The target is NADH-quinone oxidoreductase subunit C from a Nitrososphaeria archaeon.

Target sequence: MSEVWISKFYELKDVKISKEKNRIMIETSPDKIVETCRFITTKLGIHHLVTITGIDEGEKICIIYHFWGQHNFVNILVRIEKTNPRINSITNVVPGAIFYEAEVHDMLGVIFEGNSLMEGRLLLPDTYPSDLPPPLRKEANPEEIRRRMGLE

Starting binder sequence: GFEDKSPEEQIKVLKKKLKSIEEESEEKEMLEKNLRIAEEFLEVMPGNKRLIKRIFKYIYMKIIAKYGIN

The predicted pose of the binder on its target:
């Protein structure tokens, strides 16, 4: 049973797949994120979205959807342009993604189109200055954050 | 587990995992910088433990996904 489901990953077209121990990495294009998440949740029985993270790579932001199922972490990676960082929300397929997407929005300034929480901040406090970059972007400066948010 | 640790213990775990990565890369540098950002939040707003621990988990999951270090 478990070994058969792994072979089903190769039904995904135009993706880069790798596996190390219990970690499966699937890299796909941003326009395929919703269908890819639908496939892994409905066809492969990988139901648990653990979290969504992102990292600023300079020219692109890499967004990582961390799923767990079938005794594996299944990580879907997409890269979007940092200068226009928009991607479709997966909340229609995985409703529990709504707050994880809002966290990535807070931390990296990504807009998840279709997510109702994109107009504000979920975790980032109002005291974080609006003229500073999102705090996990490459241009964020820890010393400047201390200076702007410190009690002195 | 990681989520049950104090912020100070979580920092130690993250620093150890990052130091154990021998390969230098832009991704490792960004994760180290993300940790410094979280440390600054801990210093300037220590009462916002939810945000701080969420950032620590954020870093932890990226390390596990990329490097597989437990």
């Amino acid at each position: 049973m478990s070994e058969v489901w792994i072979s089903k990953f190769y039904e995904l077209k135009d993706v880069k797949i790798s596996k190390e121990k219990n970690r499966i990495m699937i890299e796909t294009s941003p326009d395929k994120i919703v269908e890819t998440c639908r496939f892994i949740t409905t066809k492969l029985g990988i139901h648990h979205l653990v979290t969504i993270t992102g990292i600023d790579e300079g020219e692109k932001i890499c967004i990582i959807y961390h799923f767990w199922g079938q005794h594996n972490f299944v990580n879907i990676l997409v890269r979007i342009e940092k200068t226009n960082p928009r991607i479709n929300s997966i909340t229609n397929v995985v409703p529990g993604a709504i707050f994880y997407e809002a966290e990535v929005h807070d931390m990296l300034g990504v807009i998840f189109e279709g997510n109702s929480l994109m107009e504000g901040r979920l975790l980032l406090p109002d005291t974080y200055p609006s003229d500073l970059p999102p705090p996990l972007r490459k241009e964020a400066n820890p010393e400047e954050i201390r200076r702007r948010m410190g009690l002195e | 587990g990681f989520e049950d640790k104090s912020p100070e213990e979580q920092i130690k775990v993250l620093k150890k995992k990052l130091k154990s990565i021998e390969e230098e890369s832009e991704e490792k540098e960004m994760l180290e910088k993300n940790l410094r950002i979280a440390e600054e939040f801990l210093e300037v707003m220590p009462g916002n433990k939810r945000l701080i621990k969420r950032i620590f988990k954020y870093i932890y999951m990226k390390i596990i996904a990329k490097y597989g270090i437990n």

Every structure and effect on binding here is a computed best guess, and none has been measured.

L to M at binder position 51 is worth a look, because it sharply impairs predicted binding. In helix 3, the leucine rests against the target's M107 and L123. Methionine keeps those contacts and adds P125, so the contacts alone don't explain the drop. Perhaps its flexible chain is a poorer fit for this greasy patch. The starting design remains the parent, the best design so far and the base for the next round.

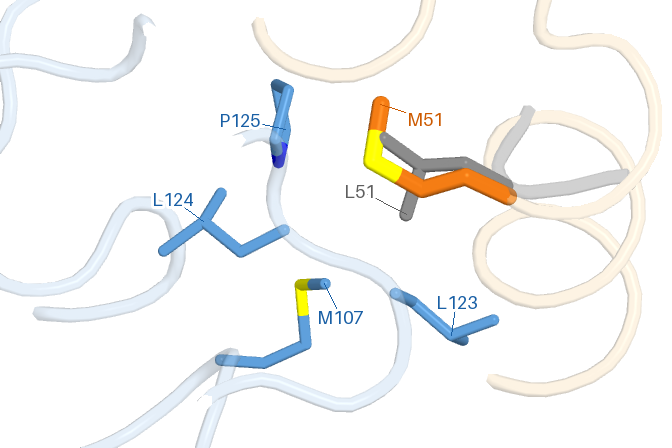
L to M at position 51 beside M107, L123, L124 and P125, with the old side chain gray, the new one orange and the target's residues blue. Dashes in these pictures mark polar contacts in a single prediction; only those that persist from model to model count as bonds in the text.

With M to D at position 30 and R to T at position 36, both in helix 2, the predicted interaction is essentially undisturbed. M30 lies against the target's I55 and K138, and aspartate trades that packing for a salt bridge to K138. T36 settles against the target's P142, which the arginine only grazed. Gains and losses may simply cancel, and neither substitution is kept.

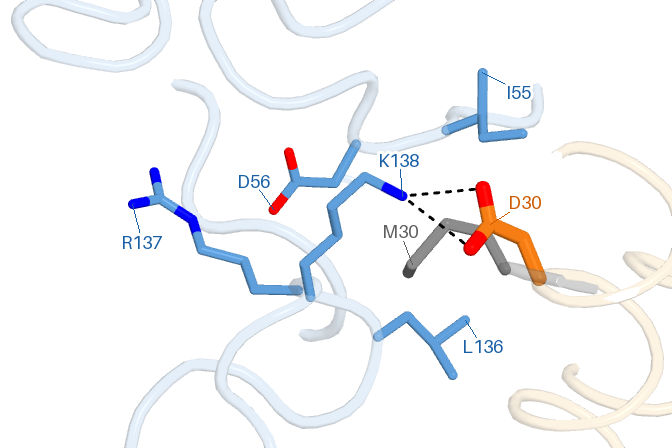
M to D at position 30, near the target's I55, D56 and K138.

Should Y to F at position 58 be adopted, the target is expected to be held far more weakly. This helix 3 tyrosine touches the target's T53, G54, V104 and L136, and hydrogen bonds to the backbone of G54. With phenylalanine, the binder can no longer be placed reliably. Only a hydroxyl has gone, which suggests that this spot needs a polar group. The parent stays.

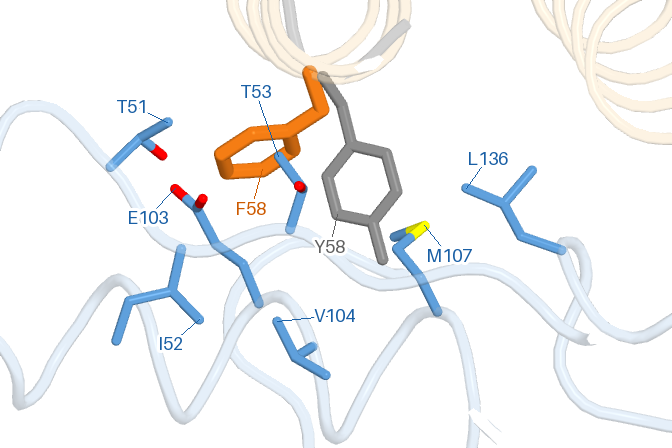
Y to F at position 58, laid onto the parent's pose, near the target's T53, V104, M107 and L136.

Swapping in E to F at position 40 and L to F at position 51 makes a stronger predicted binder. In helix 2, F40 gives up the glutamate's salt bridge to the target's R146, but still lies against R146 and P142 and now reaches I145. F51 keeps the target's M107 and L123 and extends to L124 and P125. Both rings cover more nonpolar surface, a plausible source of the gain, though this round can't divide the credit. The pair becomes the new parent.

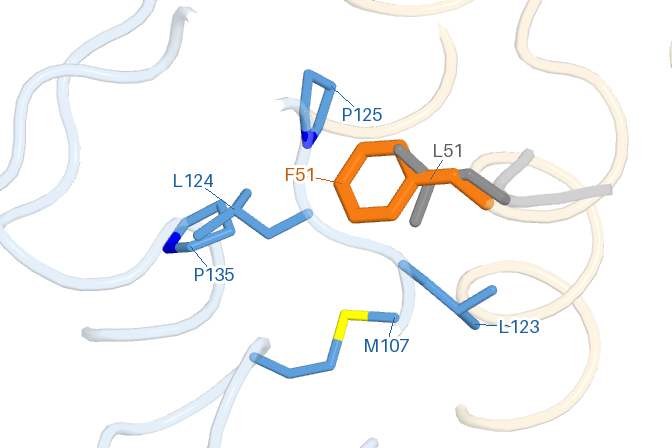
L to F at position 51, among the target's M107, L123, L124 and P125.

The pairing of L to Q at position 31 with F to Y at position 51 is worth a look, because it badly impairs modelled binding. In the parent, L31 in helix 2 leans on the target's I55, and F51 covers the patch around M107 and L123. The variant finds no dependable position on the target. Each substitution brings a polar group to a greasy contact, so either could be responsible, and both are dropped.

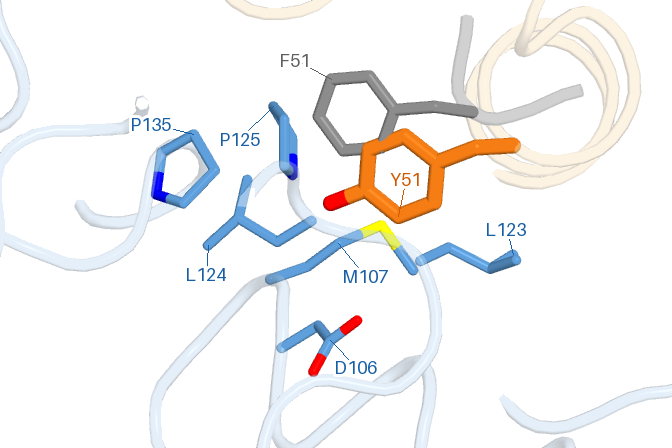
F to Y at position 51, with the target's D106, M107, L123 and P125.

Due to N to A at position 34, the predicted interaction is severely undermined. The asparagine, in helix 2, sits against the target's L136, and with alanine the arrangement of the complex becomes uncertain. A methyl group may be too short to fill that space, although so modest a contact hardly accounts for the whole effect. N34 stays.

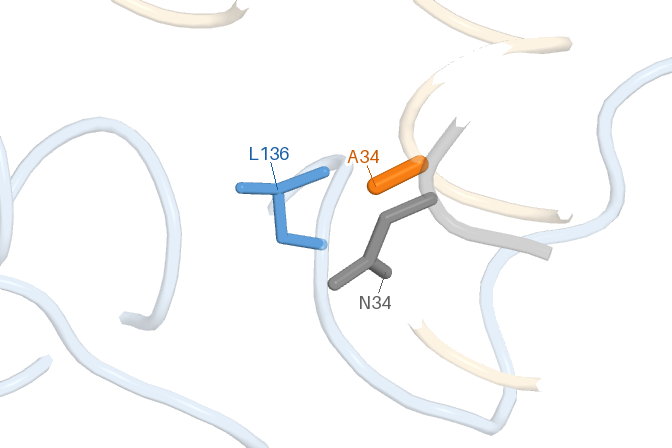
N to A at position 34, next to the target's L136.

Should I to V at position 37 and R to E at position 50 be adopted, the predicted hold on the target is much weaker. I37 in helix 2 touches the target's P135 and P142, and the smaller valine exchanges P135 for L136. R50 in helix 3 lies along the target's L123, while glutamate makes no lasting contact. The binder's I55 and Y58 also lose some packing. Shorter side chains or the reversed charge could be to blame, and the parent is unchanged.

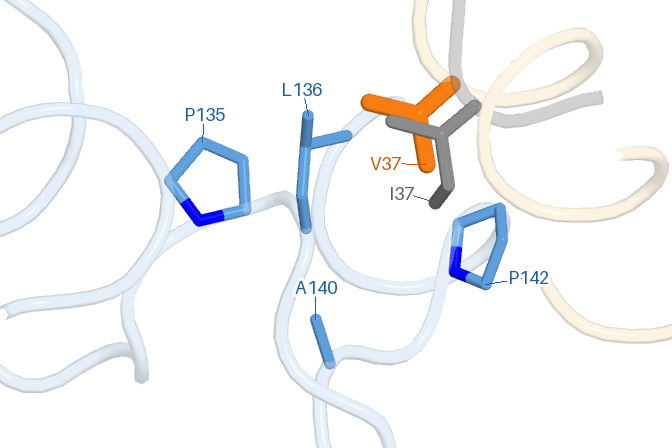
I to V at position 37, near the target's P135, L136 and P142.

Swapping in R to H at position 50 alone leaves a much weaker predicted binder. Histidine only brushes the target's L123, where arginine's long chain rests against it. That is a small visible change for so large a loss, so arginine's charge or its role within the helix may also matter. R50 is retained.

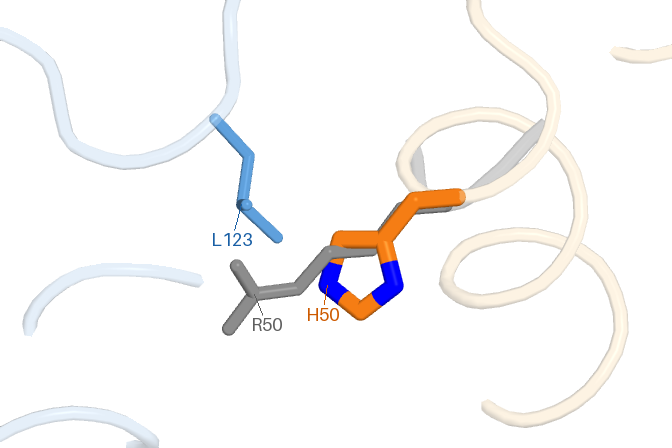
R to H at position 50, beside the target's L123.

G to Q at position 68 is worth a look, because it greatly impairs computed binding. This loop glycine, just past helix 3, hardly meets the target's R23. Glutamine contacts both E20 and R23 on the target, but the binder's A65 loses its backbone hydrogen bond to R23. Glycine may allow a backbone shape that supports that bond, and it stays.

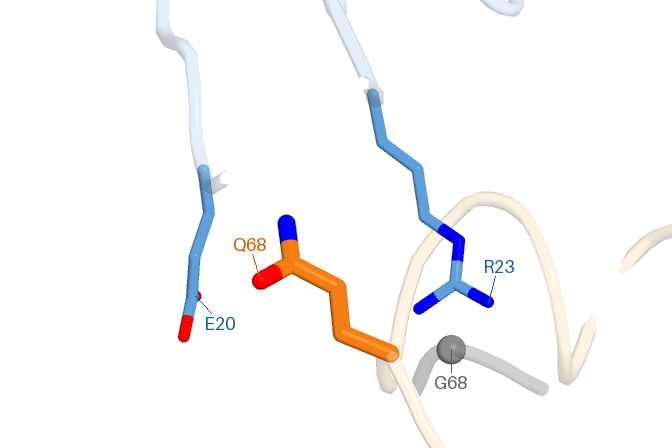
G to Q at position 68, with the target's E20 and R23.

Due to V to Y at position 44, the modelled interaction is undermined. Valine, at the end of helix 2, touches the target's L151. Tyrosine keeps that contact and also reaches the target's R146, while the salt bridge from the binder's E43 to R146 disappears. The added packing apparently doesn't make up for the disturbance, and the substitution is set aside.

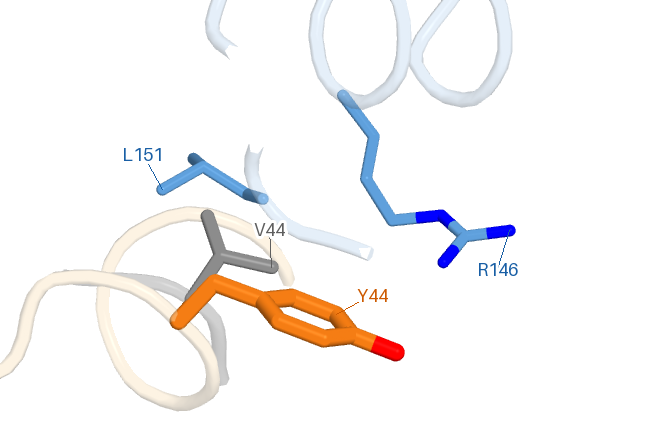
V to Y at position 44, near the target's R146 and L151.

Should Y to N at position 58 be adopted, the target is predicted to be held more tightly. In the current parent, the tyrosine touches the target's T53, V104, M107 and L136, and its hydrogen bond goes to the backbone of V104. Asparagine keeps T53 and M107 and bonds to the backbone of G54 instead. Elsewhere, the binder's K33 gains a hydrogen bond to the backbone of the target's R137. Together with the phenylalanine result, this suggests that a well-placed polar group matters more here than a ring. N58 joins the parent.

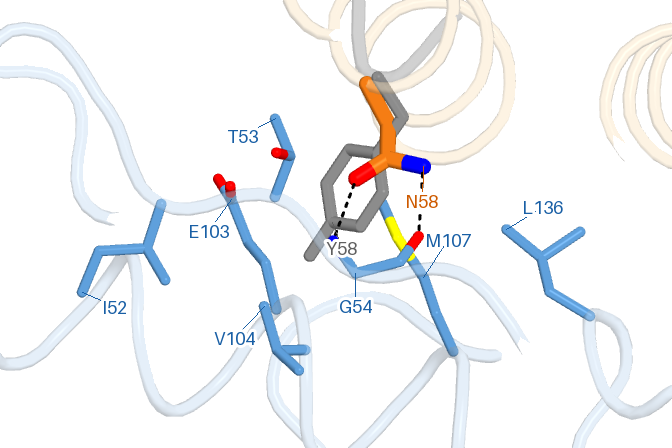
Y to N at position 58, among the target's T53, G54, V104 and M107.

Swapping in V to T at position 44 gives a weaker predicted binder. Threonine is about the size of valine and still touches the target's L151, but it brings a hydroxyl to a nonpolar contact. As with tyrosine, the binder's E43 loses its salt bridge to the target's R146, which may be a shared cause. Valine stays.

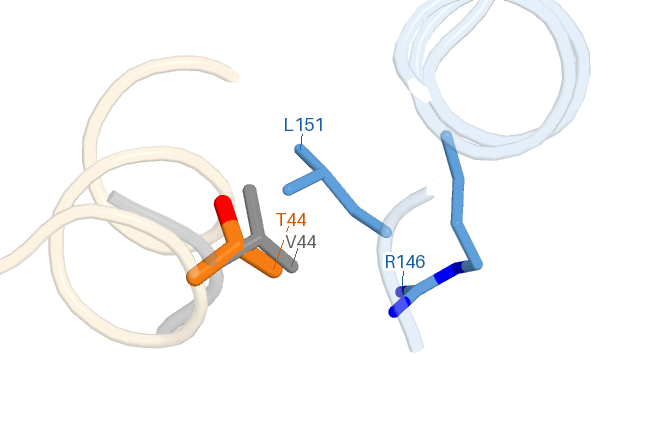
V to T at position 44, beside the target's R146 and L151.

F to W at position 51 is worth a look, because it strongly impairs predicted binding. The phenylalanine now sits among the target's M107, L123, L124 and P135, and tryptophan loses M107. The binder's R50 also leaves the target's L123, and the bridge from E43 to R146 breaks. The larger ring probably doesn't fit without shifting the binder, so F51 is kept.

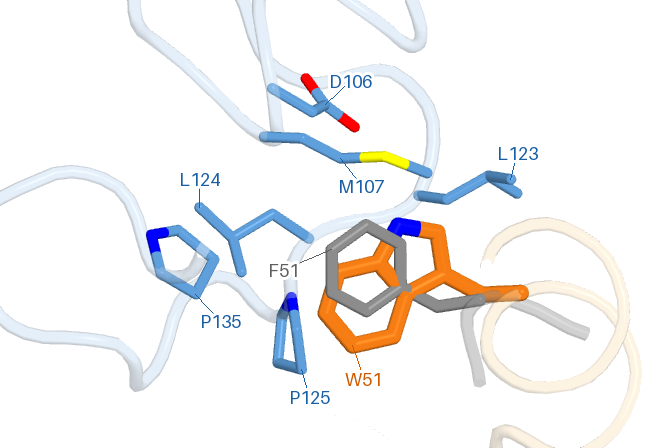
F to W at position 51, among the target's M107, L123, L124 and P135.

Due to I to F at position 37 and N to E at position 58, the computed interaction is heavily undermined. F37 gains the target's A140 and I145 but loses L136. E58 keeps T53 and the hydrogen bond to the G54 backbone, yet loses M107. The ring may crowd helix 2, or a negative charge may be unwelcome near the target's E103. The two effects can't be separated, and neither substitution goes forward.

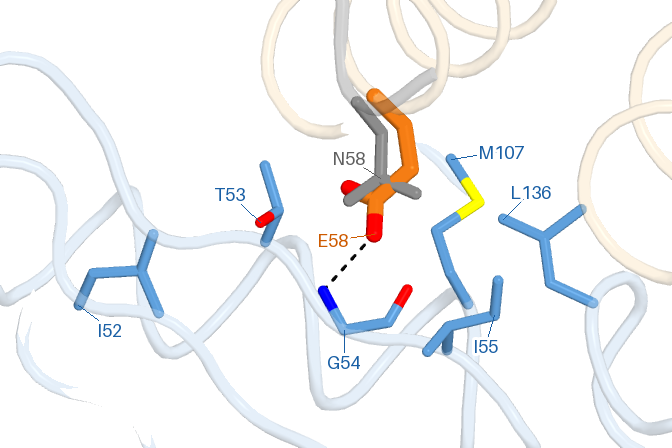
N to E at position 58, near the target's T53, G54 and M107.

Should K to Y at position 62 be adopted, the expected grip on the target is tighter. This helix 3 lysine touches I55 and I64 on the target's strands, and tyrosine adds the target's T53 and C62. A broad ring plausibly suits this largely nonpolar surface better than a charged chain. The helix also seems to resettle: the binder's R54 gains a hydrogen bond to the backbone of the target's I52, while R50 lets go of L123. Y62 enters the parent.

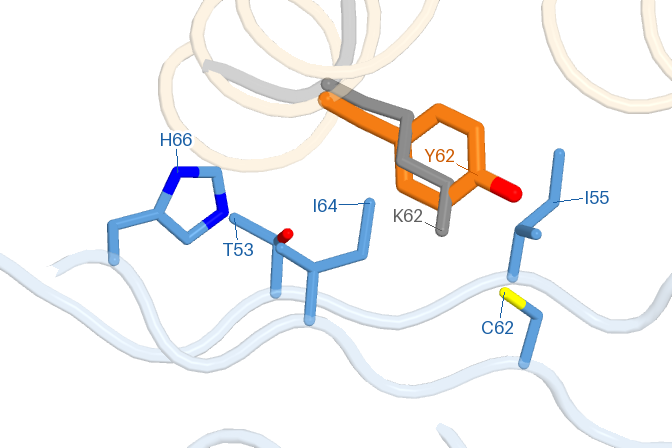
K to Y at position 62, against the target's T53, I55, C62 and I64.

Swapping in K to N at position 57 and Y to L at position 62 leaves an about equally good predicted binder. In helix 3, N57 only skims the target's T51, where the lysine rested. L62 keeps just the target's I55 from the tyrosine's contacts. The binder's R50 regains L123, and R54 switches its hydrogen bond to the target's T51, which may compensate. The ring at 62 seems dispensable in this pairing, but with no gain the parent stands.

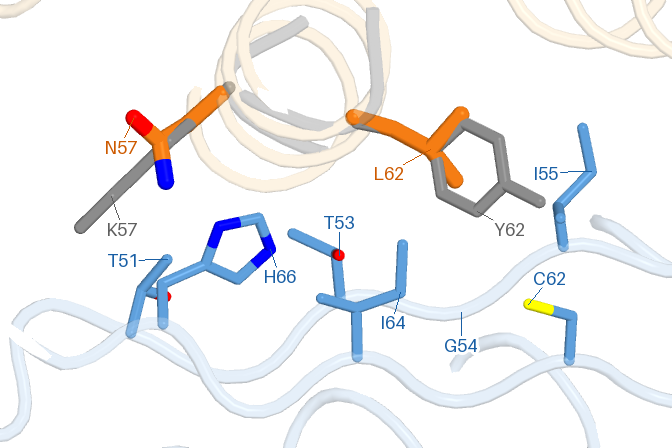
Y to L at position 62 and K to N at position 57, near the target's T51, T53, I55 and I64.

F to L at position 51 is worth a look, because it scarcely moves predicted binding. Leucine keeps the target's L123 but gives up M107, L124 and P135, so the ring's wider reach appears to add little here. This hints that F40 drove the earlier joint gain, although the parent has changed since then. F51 stays.

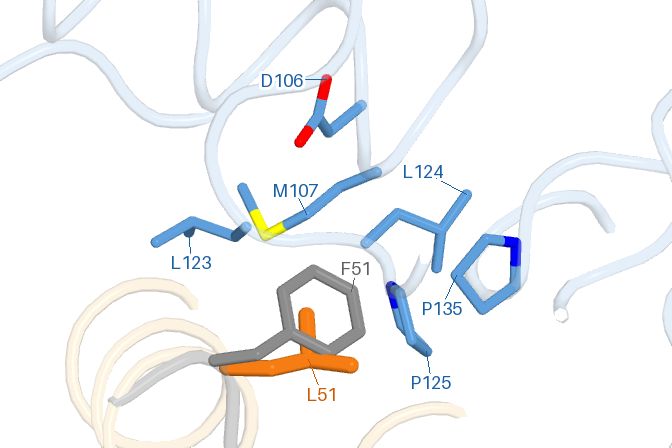
F to L at position 51, with the target's M107, L123, L124 and P135.

The best design overall carries E to F at position 40, L to F at position 51, Y to N at position 58 and K to Y at position 62. It is predicted to bind far better than the start, and its interface is modelled with confidence.

Final binder sequence: GFEDKSPEEQIKVLKKKLKSIEEESEEKEMLEKNLRIAEFFLEVMPGNKRFIKRIFKNIYMYIIAKYGIN

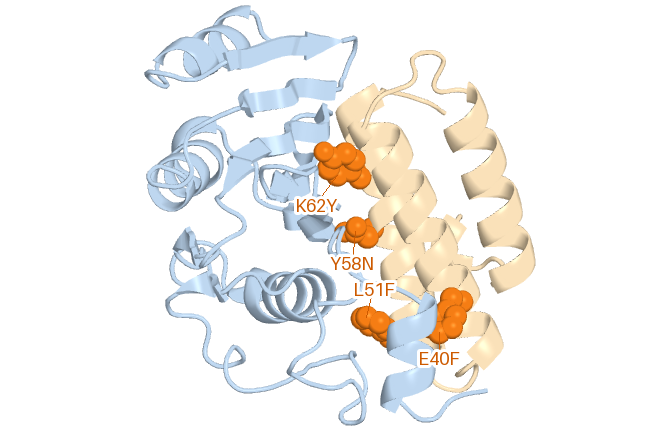
The whole final complex, with the target pale blue, the binder pale orange and the side chains that differ from the start as orange spheres.

Against this target, the predictions favor mostly nonpolar contacts from helices 2 and 3, with a few well-placed polar ones. On helix 2, they favor keeping N34 against the target's L136, phenylalanine at 40 against P142, I145 and R146, and valine at 44 against L151, with the neighboring E43 bridged to R146. L31 and I37 look best left alone, though both were changed only in pairs.

On helix 3, they favor phenylalanine or leucine at 51 by the target's L123, and arginine at 50, although its own contact comes and goes. Position 58 does best with a small, neutral polar side chain that can bond to the target's G54 backbone. Position 62 suits tyrosine over the target's I55 and I64, and possibly leucine. Just beyond the helix, glycine is preferred at 68.

The predictions argue against methionine or tryptophan at 51, phenylalanine at 58, alanine at 34, histidine at 50, tyrosine or threonine at 44, and glutamine at 68. Several of these touch more of the target and still fare worse, so an added contact is best judged alongside whatever it displaces.